# A nanobody meets the ribonuclease P protein

Our target is the ribonuclease P protein component from Bdellovibrionota: MLEVQKRLRHSWEFRRFFGQSQTIRLSECLVYFMKNEQDTFRLGITMKARGNSVQRNRVKREIREAFRALSPLLGKKDYNVVVPSSKKLVFPYQRMLRQALGHEFRQALLKDEIEPAGTGNGKASQ

Our starting nanobody, numbered sequentially: EVQLVESGGGVVQPGGSLRLSCVASRIGYRLENVAWYRQTPGNQRDWLATIDSFGDTYYADSVKGRFTVSRDNAKNTVYLQMNSLRPEDTALYYCRDMNKNYWGQGTLVTVSS

The predicted pose of the binder on its target:
């Protein structure tokens, strides 16, 4: 179970993502990320897809478990996983999502393709 | 190196409409997650709207209901439709590709009578 203090909670924290973050598109979801000033990573989940509470909670659990397993690679960054409105929260989506996080996202982390958002070329473009 | 190119800015009266466009400078670079911002002199850039590569959209409260972000993947173009424009909307408008943190140079929108 991912600890509560590793979860994003406040609306202003989510708004920061649009101002400063970068994204990685996976086959089954999007991952927004940005450097934080915490001692560990934090995870937020944006559920755009429709579904009942059981379906949504199952998907959230899959995401949290994947992030727990990936924790040595996540660094001091805030992440927001977006489950797109185009996805249906029924089998096999949970399996495909788990595979995308466990493989595609893991590979992106290992290649060090995730950089601090908003600090790109060092100009005042942000 | 890729830069984004905004277009469609201009001068309009209050209550008017404009549609801004965002394209990439390099052939073959696909726009994925694109956000729109605006900036007035002496201020930081304000986020306005985002459209992601799955087609979901997000809006700042200040423009919700008046602005609509959309995309045409066949043209590799993202649009910002701005309706019911106000003098306060006068600003330099930018698009940004959030995957690679590429920016445009901006297009000026002036709303005045």
């Amino acid at each position: 179970m991912l600890e509560v203090q590793k979860r994003l909670r406040h609306s202003w924290e989510f708004r920061r993502f649009f101002g400063q973050s970068q994204t990685i598109r996976l086959s089954e979801c999007l991952v927004y990320f940005m450097k934080n000033e915490q001692d560990t990573f934090r995870l937020g989940i944006t559920m755009k897809a429709r579904g009942n509470s059981v379906q949504r909670n199952r998907v959230k659990r899959e995401i949290r478990e994947a992030f727990r397993a990936l924790s040595p690679l996540l660094g001091k960054k805030d992440y927001n996983v977006v489950v797109p409105s185009s996805k249906k929260l029924v089998f096999p989506y949970q399996r495909m999502l788990r595979q995308a996080l466990g493989h595609e996202f893991r590979q992106a982390l290992l290649k060090d393709e995730i950089e601090p958002a908003g600090t790109g070329n060092g100009k005042a473009s942000q | 190196e890729v830069q984004l190119v905004e277009s469609g800015g201009g001068v309009v009266q209050p209550g008017g409409s404009l549609r801004l466009s965002c394209v990439a400078s390099r052939i073959g670079y696909r726009l994925e997650n694109v956000a729109w911002y605006r900036q007035t002199p002496g201020n930081q850039r304000d986020w306005l709207a985002t459209i992601d590569s799955f087609g979901d959209t997000y809006y700042a409260d200040s423009v919700k209901g008046r602005f609509t972000v959309s995309r045409d993947n066949a043209k590799n173009t993202v649009y910002l439709q701005m309706n019911s424009l106000r003098p306060e909307d006068t600003a330099l408008y930018y698009c940004r590709d959030m995957n690679k943190n590429y920016w445009g140079q901006g297009t000026l929108v002036t709303v005045s009578s």

Every structure and outcome here is computed rather than measured.

## p.Tyr58Val/p.Asn99Leu

We set this variant against the starting design, our reference, and its predicted binding is inferior. In CDR2, Val58 still touches target Phe18 but loses tyrosine's packing against Lys48. In CDR3, Leu99 merely rests on target Thr23, where asparagine hydrogen-bonded to Thr23 and, through its backbone, Gln22. A new bond from binder Thr57 to Lys48 apparently cannot compensate.

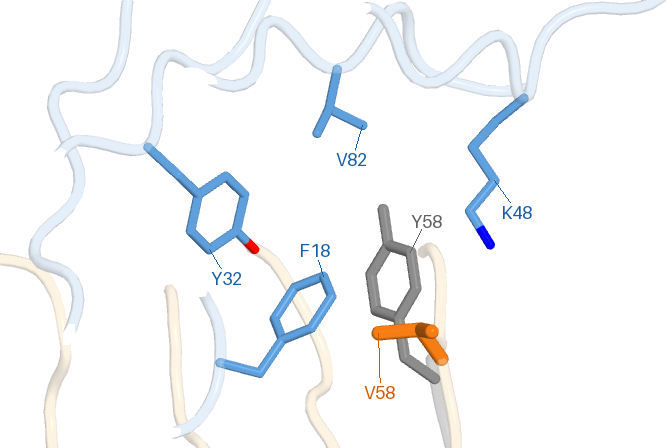
Here is p.Tyr58Val near target Phe18 and Lys48, with the old side chain gray, the new orange and target residues blue. Each close-up shows one of several predicted models, with close polar atoms joined by dashes; the text goes by what most predictions agree on, which may be fewer bonds.

## p.Ser53Glu/p.Phe54Lys/p.Met98Gly

Compared with the reference, these changes produce far looser predicted binding, with no reliable placement. Binder Ser53 hydrogen-bonds to target Arg25, Phe54 lies against Arg25, Cys29, Leu30 and Pro84, and Met98 against Tyr32. Trading away both hydrophobic side chains plausibly costs too much packing.

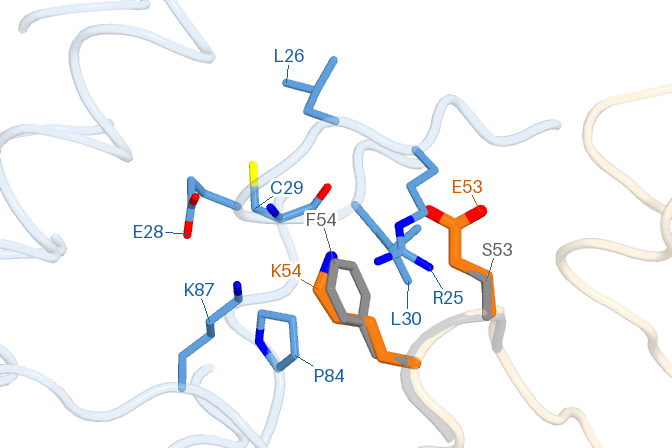
We see p.Ser53Glu/p.Phe54Lys overlaid on the reference pose, near target Arg25, Leu30 and Pro84.

## p.Asn33Thr/p.Asp52Tyr

The computed verdict on this pair is strongly detrimental, and the docking is uncertain. In the reference, CDR1's Asn33 hydrogen-bonds to target Thr23, while Asp52 nestles against target Leu30. A bulky tyrosine may not fit there, though either change could be responsible.

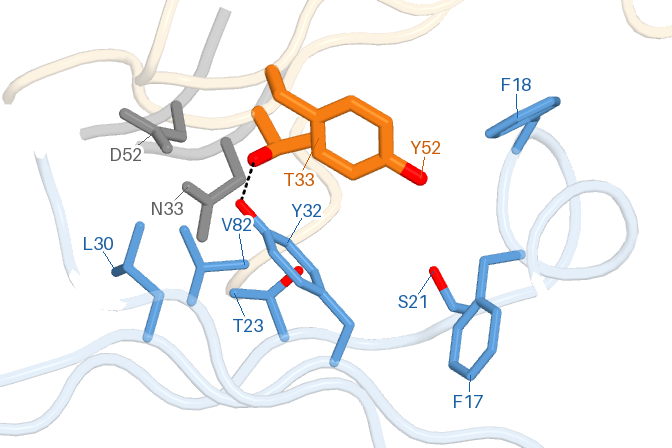
We see p.Asn33Thr/p.Asp52Tyr near target Thr23 and Leu30.

## p.Thr50Leu/p.Asp52Asn/p.Thr57Asp

Set against the reference, this CDR2 variant is predicted to bind far worse and finds no convincing pose. Binder Thr50 contacts target Phe18, Asp52 meets Leu30, and Thr57 grazes Lys48. Leucine seems a reasonable partner for phenylalanine, so these contacts don't explain the loss.

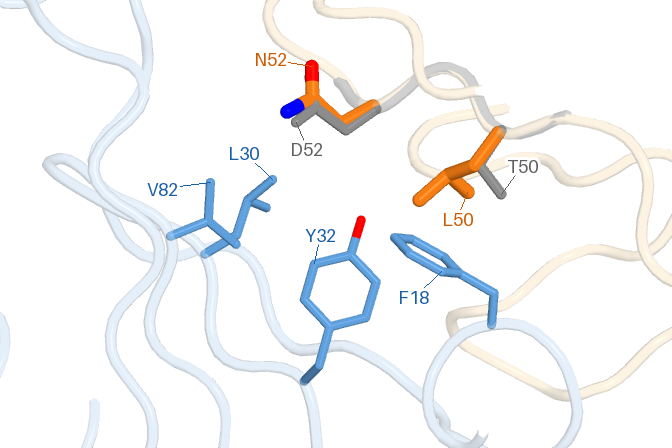
We see p.Thr50Leu/p.Asp52Asn overlaid on the reference pose, near target Phe18 and Leu30.

## p.Phe54Ile/p.Asp56Asn/p.Tyr58Phe

These changes give much looser modelled binding than the reference, without a dependable pose. They look conservative, but consider what goes: the ring at binder position 54, the hydroxyl at 58, and the charge of Asp56. That aspartate sits against target Lys48 and hydrogen-bonds to Ser85, so its charge may matter.

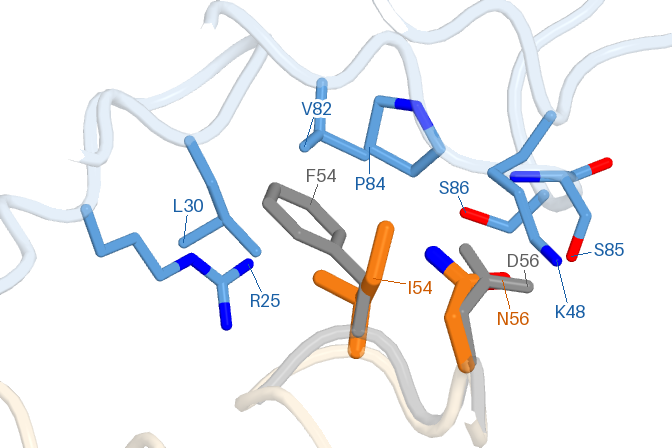
We see p.Phe54Ile/p.Asp56Asn overlaid on the reference pose, near target Leu30, Lys48 and Ser85.

## p.Thr50Arg/p.Phe54Tyr/p.Arg96Lys

The predicted effect is severely harmful, and placement is again doubtful. Binder position 54 stays aromatic, but Arg50 brings a long, charged chain to the site beside target Phe18. Lysine may also fail to reproduce the hydrogen bond from binder Arg96 to the target's Ser21 backbone.

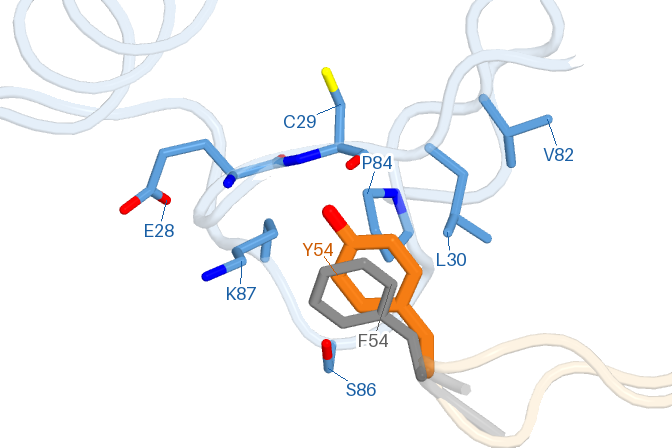
We see p.Phe54Tyr overlaid on the reference pose, near target Cys29, Leu30 and Pro84.

## p.Glu32Gly/p.Tyr58Asn/p.Asn99Asp

Against the reference, this variant's predicted binding is superior. Binder Asn58 keeps contact with target Phe18 and now hydrogen-bonds to Lys48, as does the Thr57 backbone. Binder Asp99 bonds to Thr23 and forms a salt bridge with Arg25, which position 32 only brushes, before or after.

The polar gains seem to outweigh the losses, including binder Tyr37's bond to Phe18. This becomes our reference.

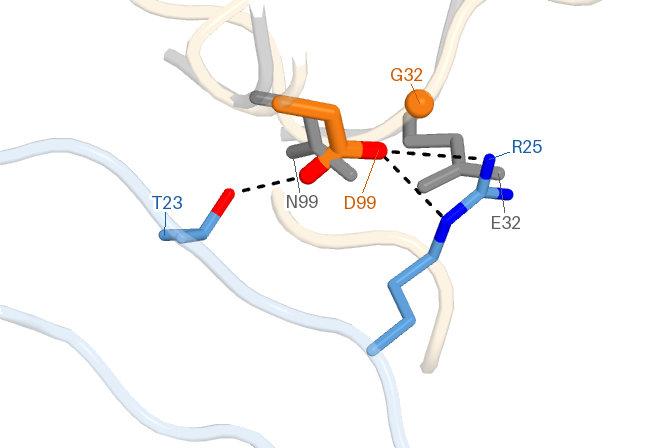
We see p.Glu32Gly/p.Asn99Asp near target Thr23 and Arg25.

## p.Gly32Ser/p.Asp52Ser/p.Asp99Arg

Compared with that new reference, these changes yield far looser predicted binding, in a different pose. Binder Arg99 would put a positive charge beside target Arg25, a likely source of repulsion. It ends up against Ile114 instead, while Ser52 leaves Leu30 to skim Glu113 and Ser32 finds no steady partner.

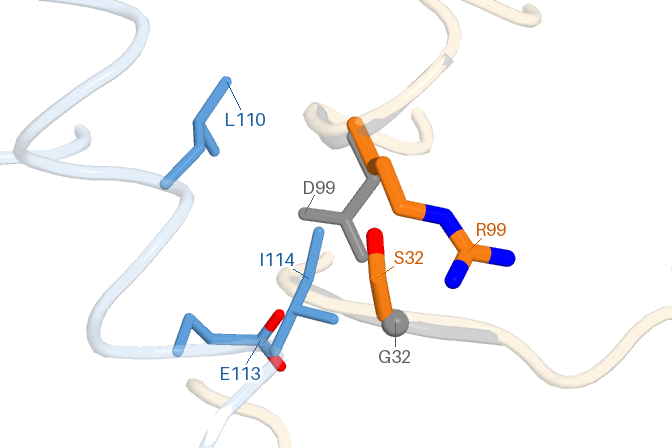
We see p.Gly32Ser/p.Asp99Arg near target Glu113 and Ile114, with the old binder overlaid on the new pose.

## p.Asn33Ala/p.Asn58Asp

The computed verdict here is beneficial. Binder Asp58 turns the hydrogen bond with target Lys48 into a salt bridge while staying against Phe18. Ala33 gives up asparagine's bond to Thr23, and binder Asp99 loses its bridge to Arg25. Charge pairing with Lys48 is the likeliest gain, though it isn't isolated. We carry both changes forward.

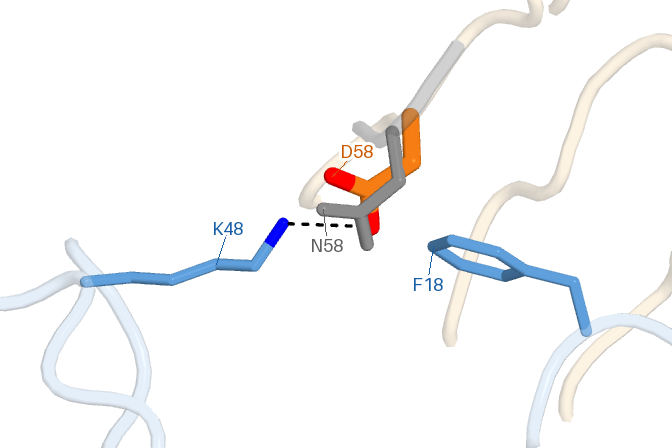
We see p.Asn58Asp near target Phe18 and Lys48.

## p.Gly32Asn/p.Asp99Gly/p.Asn101Asp

Set against the updated reference, this variant is predicted to bind better. Binder Gly99 exchanges aspartate's bonds to target Thr23 for a backbone bond to Gln22. Asp101 rests on Gln22 as asparagine did, and Asn32 only grazes Thr23 and Arg25. Glycine may let the loop settle, but the contacts don't clearly explain the gain. All three changes enter the reference.

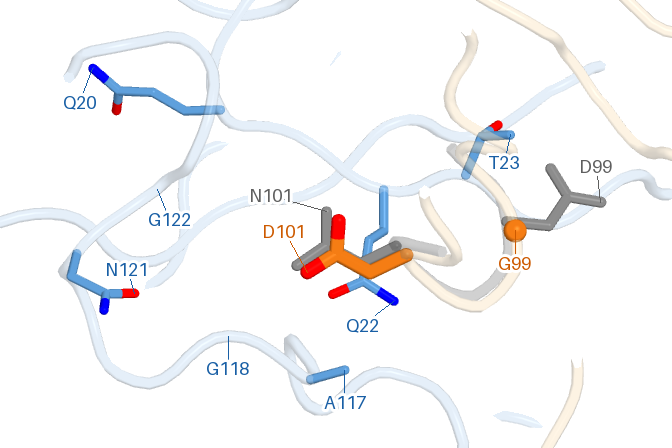
We see p.Asp99Gly/p.Asn101Asp near target Gln22 and Thr23.

## p.Asp58Leu/p.Gly99Thr

This pair produces much weaker predicted binding than the reference, with no trustworthy pose. Binder Leu58 cannot form a salt bridge with target Lys48. Threonine, with its branched side chain, may also disturb the backbone bond from binder position 99 to Gln22.

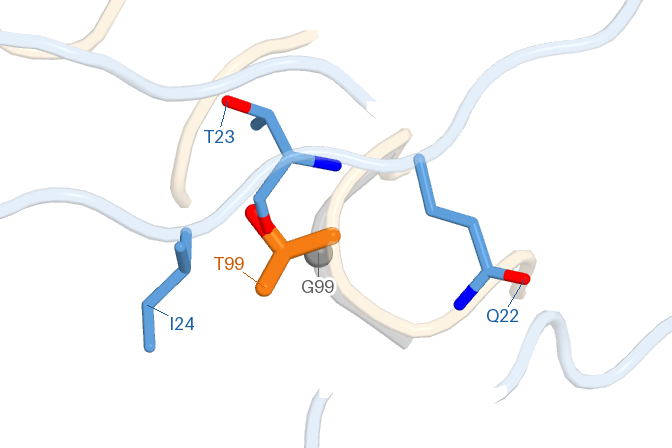
We see p.Gly99Thr overlaid on the reference pose, near target Gln22 and Thr23.

## p.Asp58Pro/p.Arg96Glu/p.Met98Asn

The modelled verdict is heavily detrimental, and the arrangement is unresolved. Binder Pro58 removes the charge facing target Lys48, Glu96 reverses the charge of the residue bonding to Ser21, and Asn98 replaces methionine's hydrophobic packing on Tyr32. Any of these could be costly.

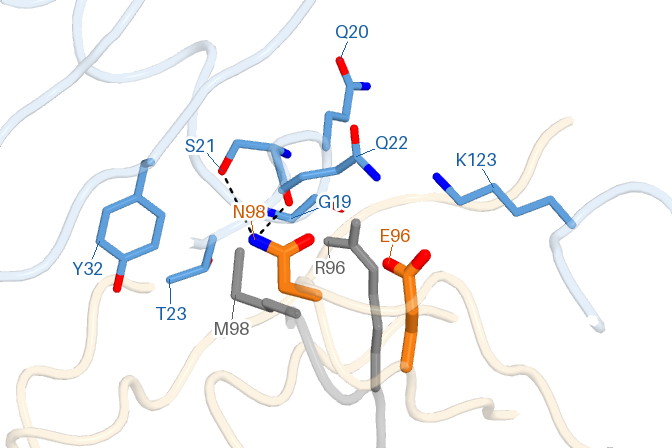
We see p.Arg96Glu/p.Met98Asn near target Ser21, Thr23 and Tyr32.

## p.Val34Ile/p.Phe54Tyr

Against the reference, this variant's predicted binding is about the same. Binder position 34 makes no steady contact either way. Tyr54 preserves phenylalanine's packing, reaches target Lys87 and hydrogen-bonds to the backbones of Leu26 and Ser27.

Notice that extra bonds need not bring a gain. Tyrosine does look tolerated, which points to its companions in p.Thr50Arg/p.Phe54Tyr/p.Arg96Lys as the trouble there. We keep the reference.

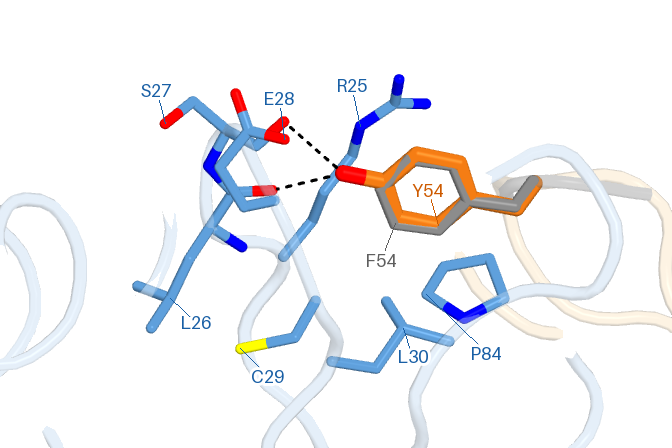
We see p.Phe54Tyr near target Leu26, Ser27 and Leu30.

## p.Phe54Met/p.Arg96Leu/p.Asp101Asn

These changes give far looser computed binding than the reference, and no secure placement. Binder Met54 is hydrophobic but lacks a flat ring for target Leu30 and Pro84. Leucine's side chain cannot replace Arg96's bond to Ser21. Asn101, facing Gln22, is less suspect, since earlier references docked with it.

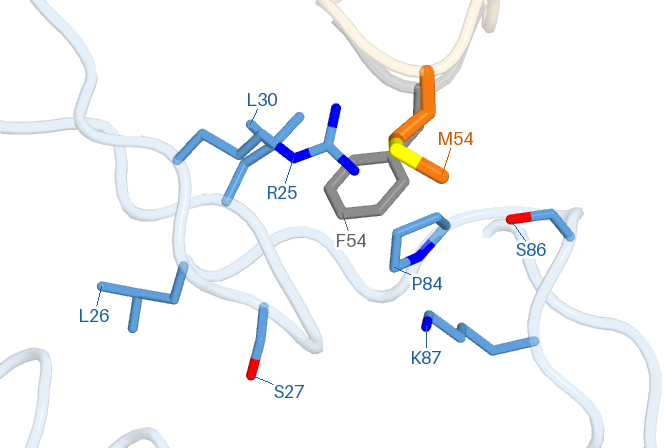
We see p.Phe54Met overlaid on the reference pose, near target Arg25, Leu30 and Pro84.

## p.Ala33Asn/p.Arg96Ile/p.Gly99Gln

The predicted verdict is strongly unfavorable, and the pose shifts. Binder Asn33 and Gln99 both hydrogen-bond to target Thr23, but Ile96 loses the hold on Ser21. Binder Met98 also loses its backbone pairing with Thr23 and its packing on Tyr32. The new bonds appear a poor substitute for that CDR3 anchoring.

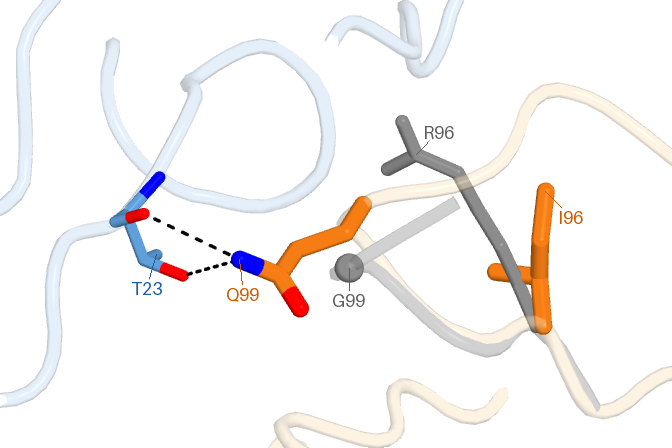
We see p.Arg96Ile/p.Gly99Gln near target Thr23, with the old binder overlaid on the new pose.

## p.Phe54Thr/p.Asp58Arg/p.Asp101Ile

Set against the reference, this variant's modelled binding is greatly inferior, with its position uncertain. Binder Thr54 is probably too small to cover phenylalanine's patch, and Arg58 may repel target Lys48. Ile101, meanwhile, offers a nonpolar chain to the polar target Gln22.

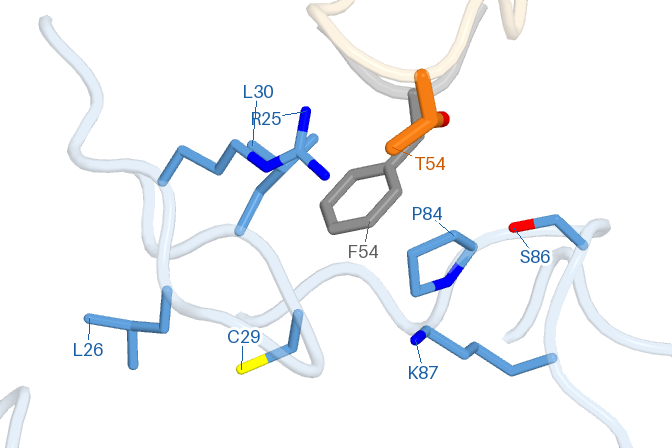
We see p.Phe54Thr overlaid on the reference pose, near target Arg25, Leu30 and Pro84.

## p.Asp56Thr/p.Asp58Val

Compared with the reference, this pair produces far looser predicted binding and a different pose. Binder Thr56 loses aspartate's bonds to target Ser85, and Val58 leaves Phe18 and Lys48 for Leu110 and Lys111. Removing both negative charges beside Lys48 plausibly releases CDR2.

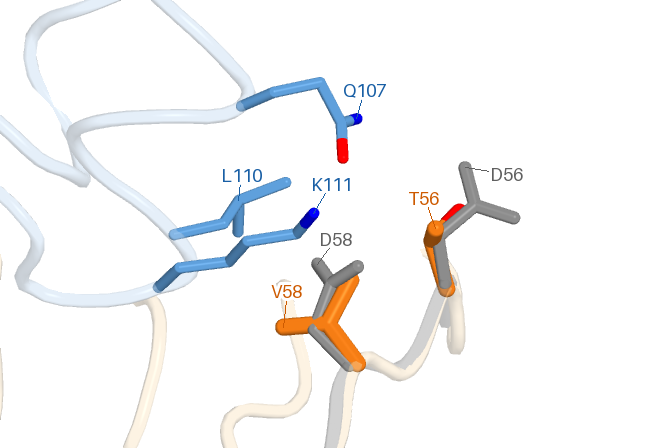
We see p.Asp56Thr/p.Asp58Val near target Leu110 and Lys111, with the old binder overlaid on the new pose.

## What this target asks of a binder

Our best design carries p.Glu32Asn/p.Asn33Ala/p.Tyr58Asp/p.Asn99Gly/p.Asn101Asp. It is predicted to bind far better than the start, with a confidently modelled interface.

Its sequence is: EVQLVESGGGVVQPGGSLRLSCVASRIGYRLNAVAWYRQTPGNQRDWLATIDSFGDTDYADSVKGRFTVSRDNAKNTVYLQMNSLRPEDTALYYCRDMGKDYWGQGTLVTVSS

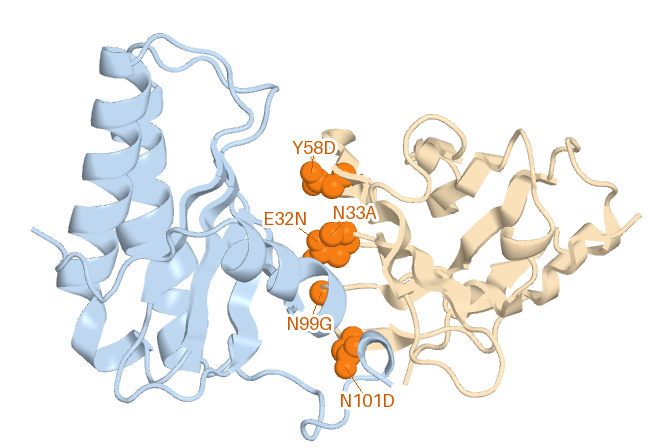
The whole final complex shows the target pale blue, the binder pale orange and the changed side chains as orange spheres.

So what do the predictions favor? In CDR2, they favor aspartates at 56 and 58, serving target Ser85 and Lys48, and an aromatic ring at 54 against Arg25, Cys29, Leu30 and Pro84. Binder Asp52 rests on Leu30, while framework Tyr37 and Trp47 hold Phe18.

In CDR3, they favor Arg96 bonding to the target's Ser21 backbone, and Met98 pairing its backbone with Thr23 while packing on Tyr32. Gly99 and Asp101 meet Gln22.

Because changes always came in groups, these preferences remain inferences. Still, the predictions argue against hydrophobic or positive residues at binder positions 58 and 99, against losing the ring at 54, and against replacing Asp52, Asp56, Arg96 or Met98.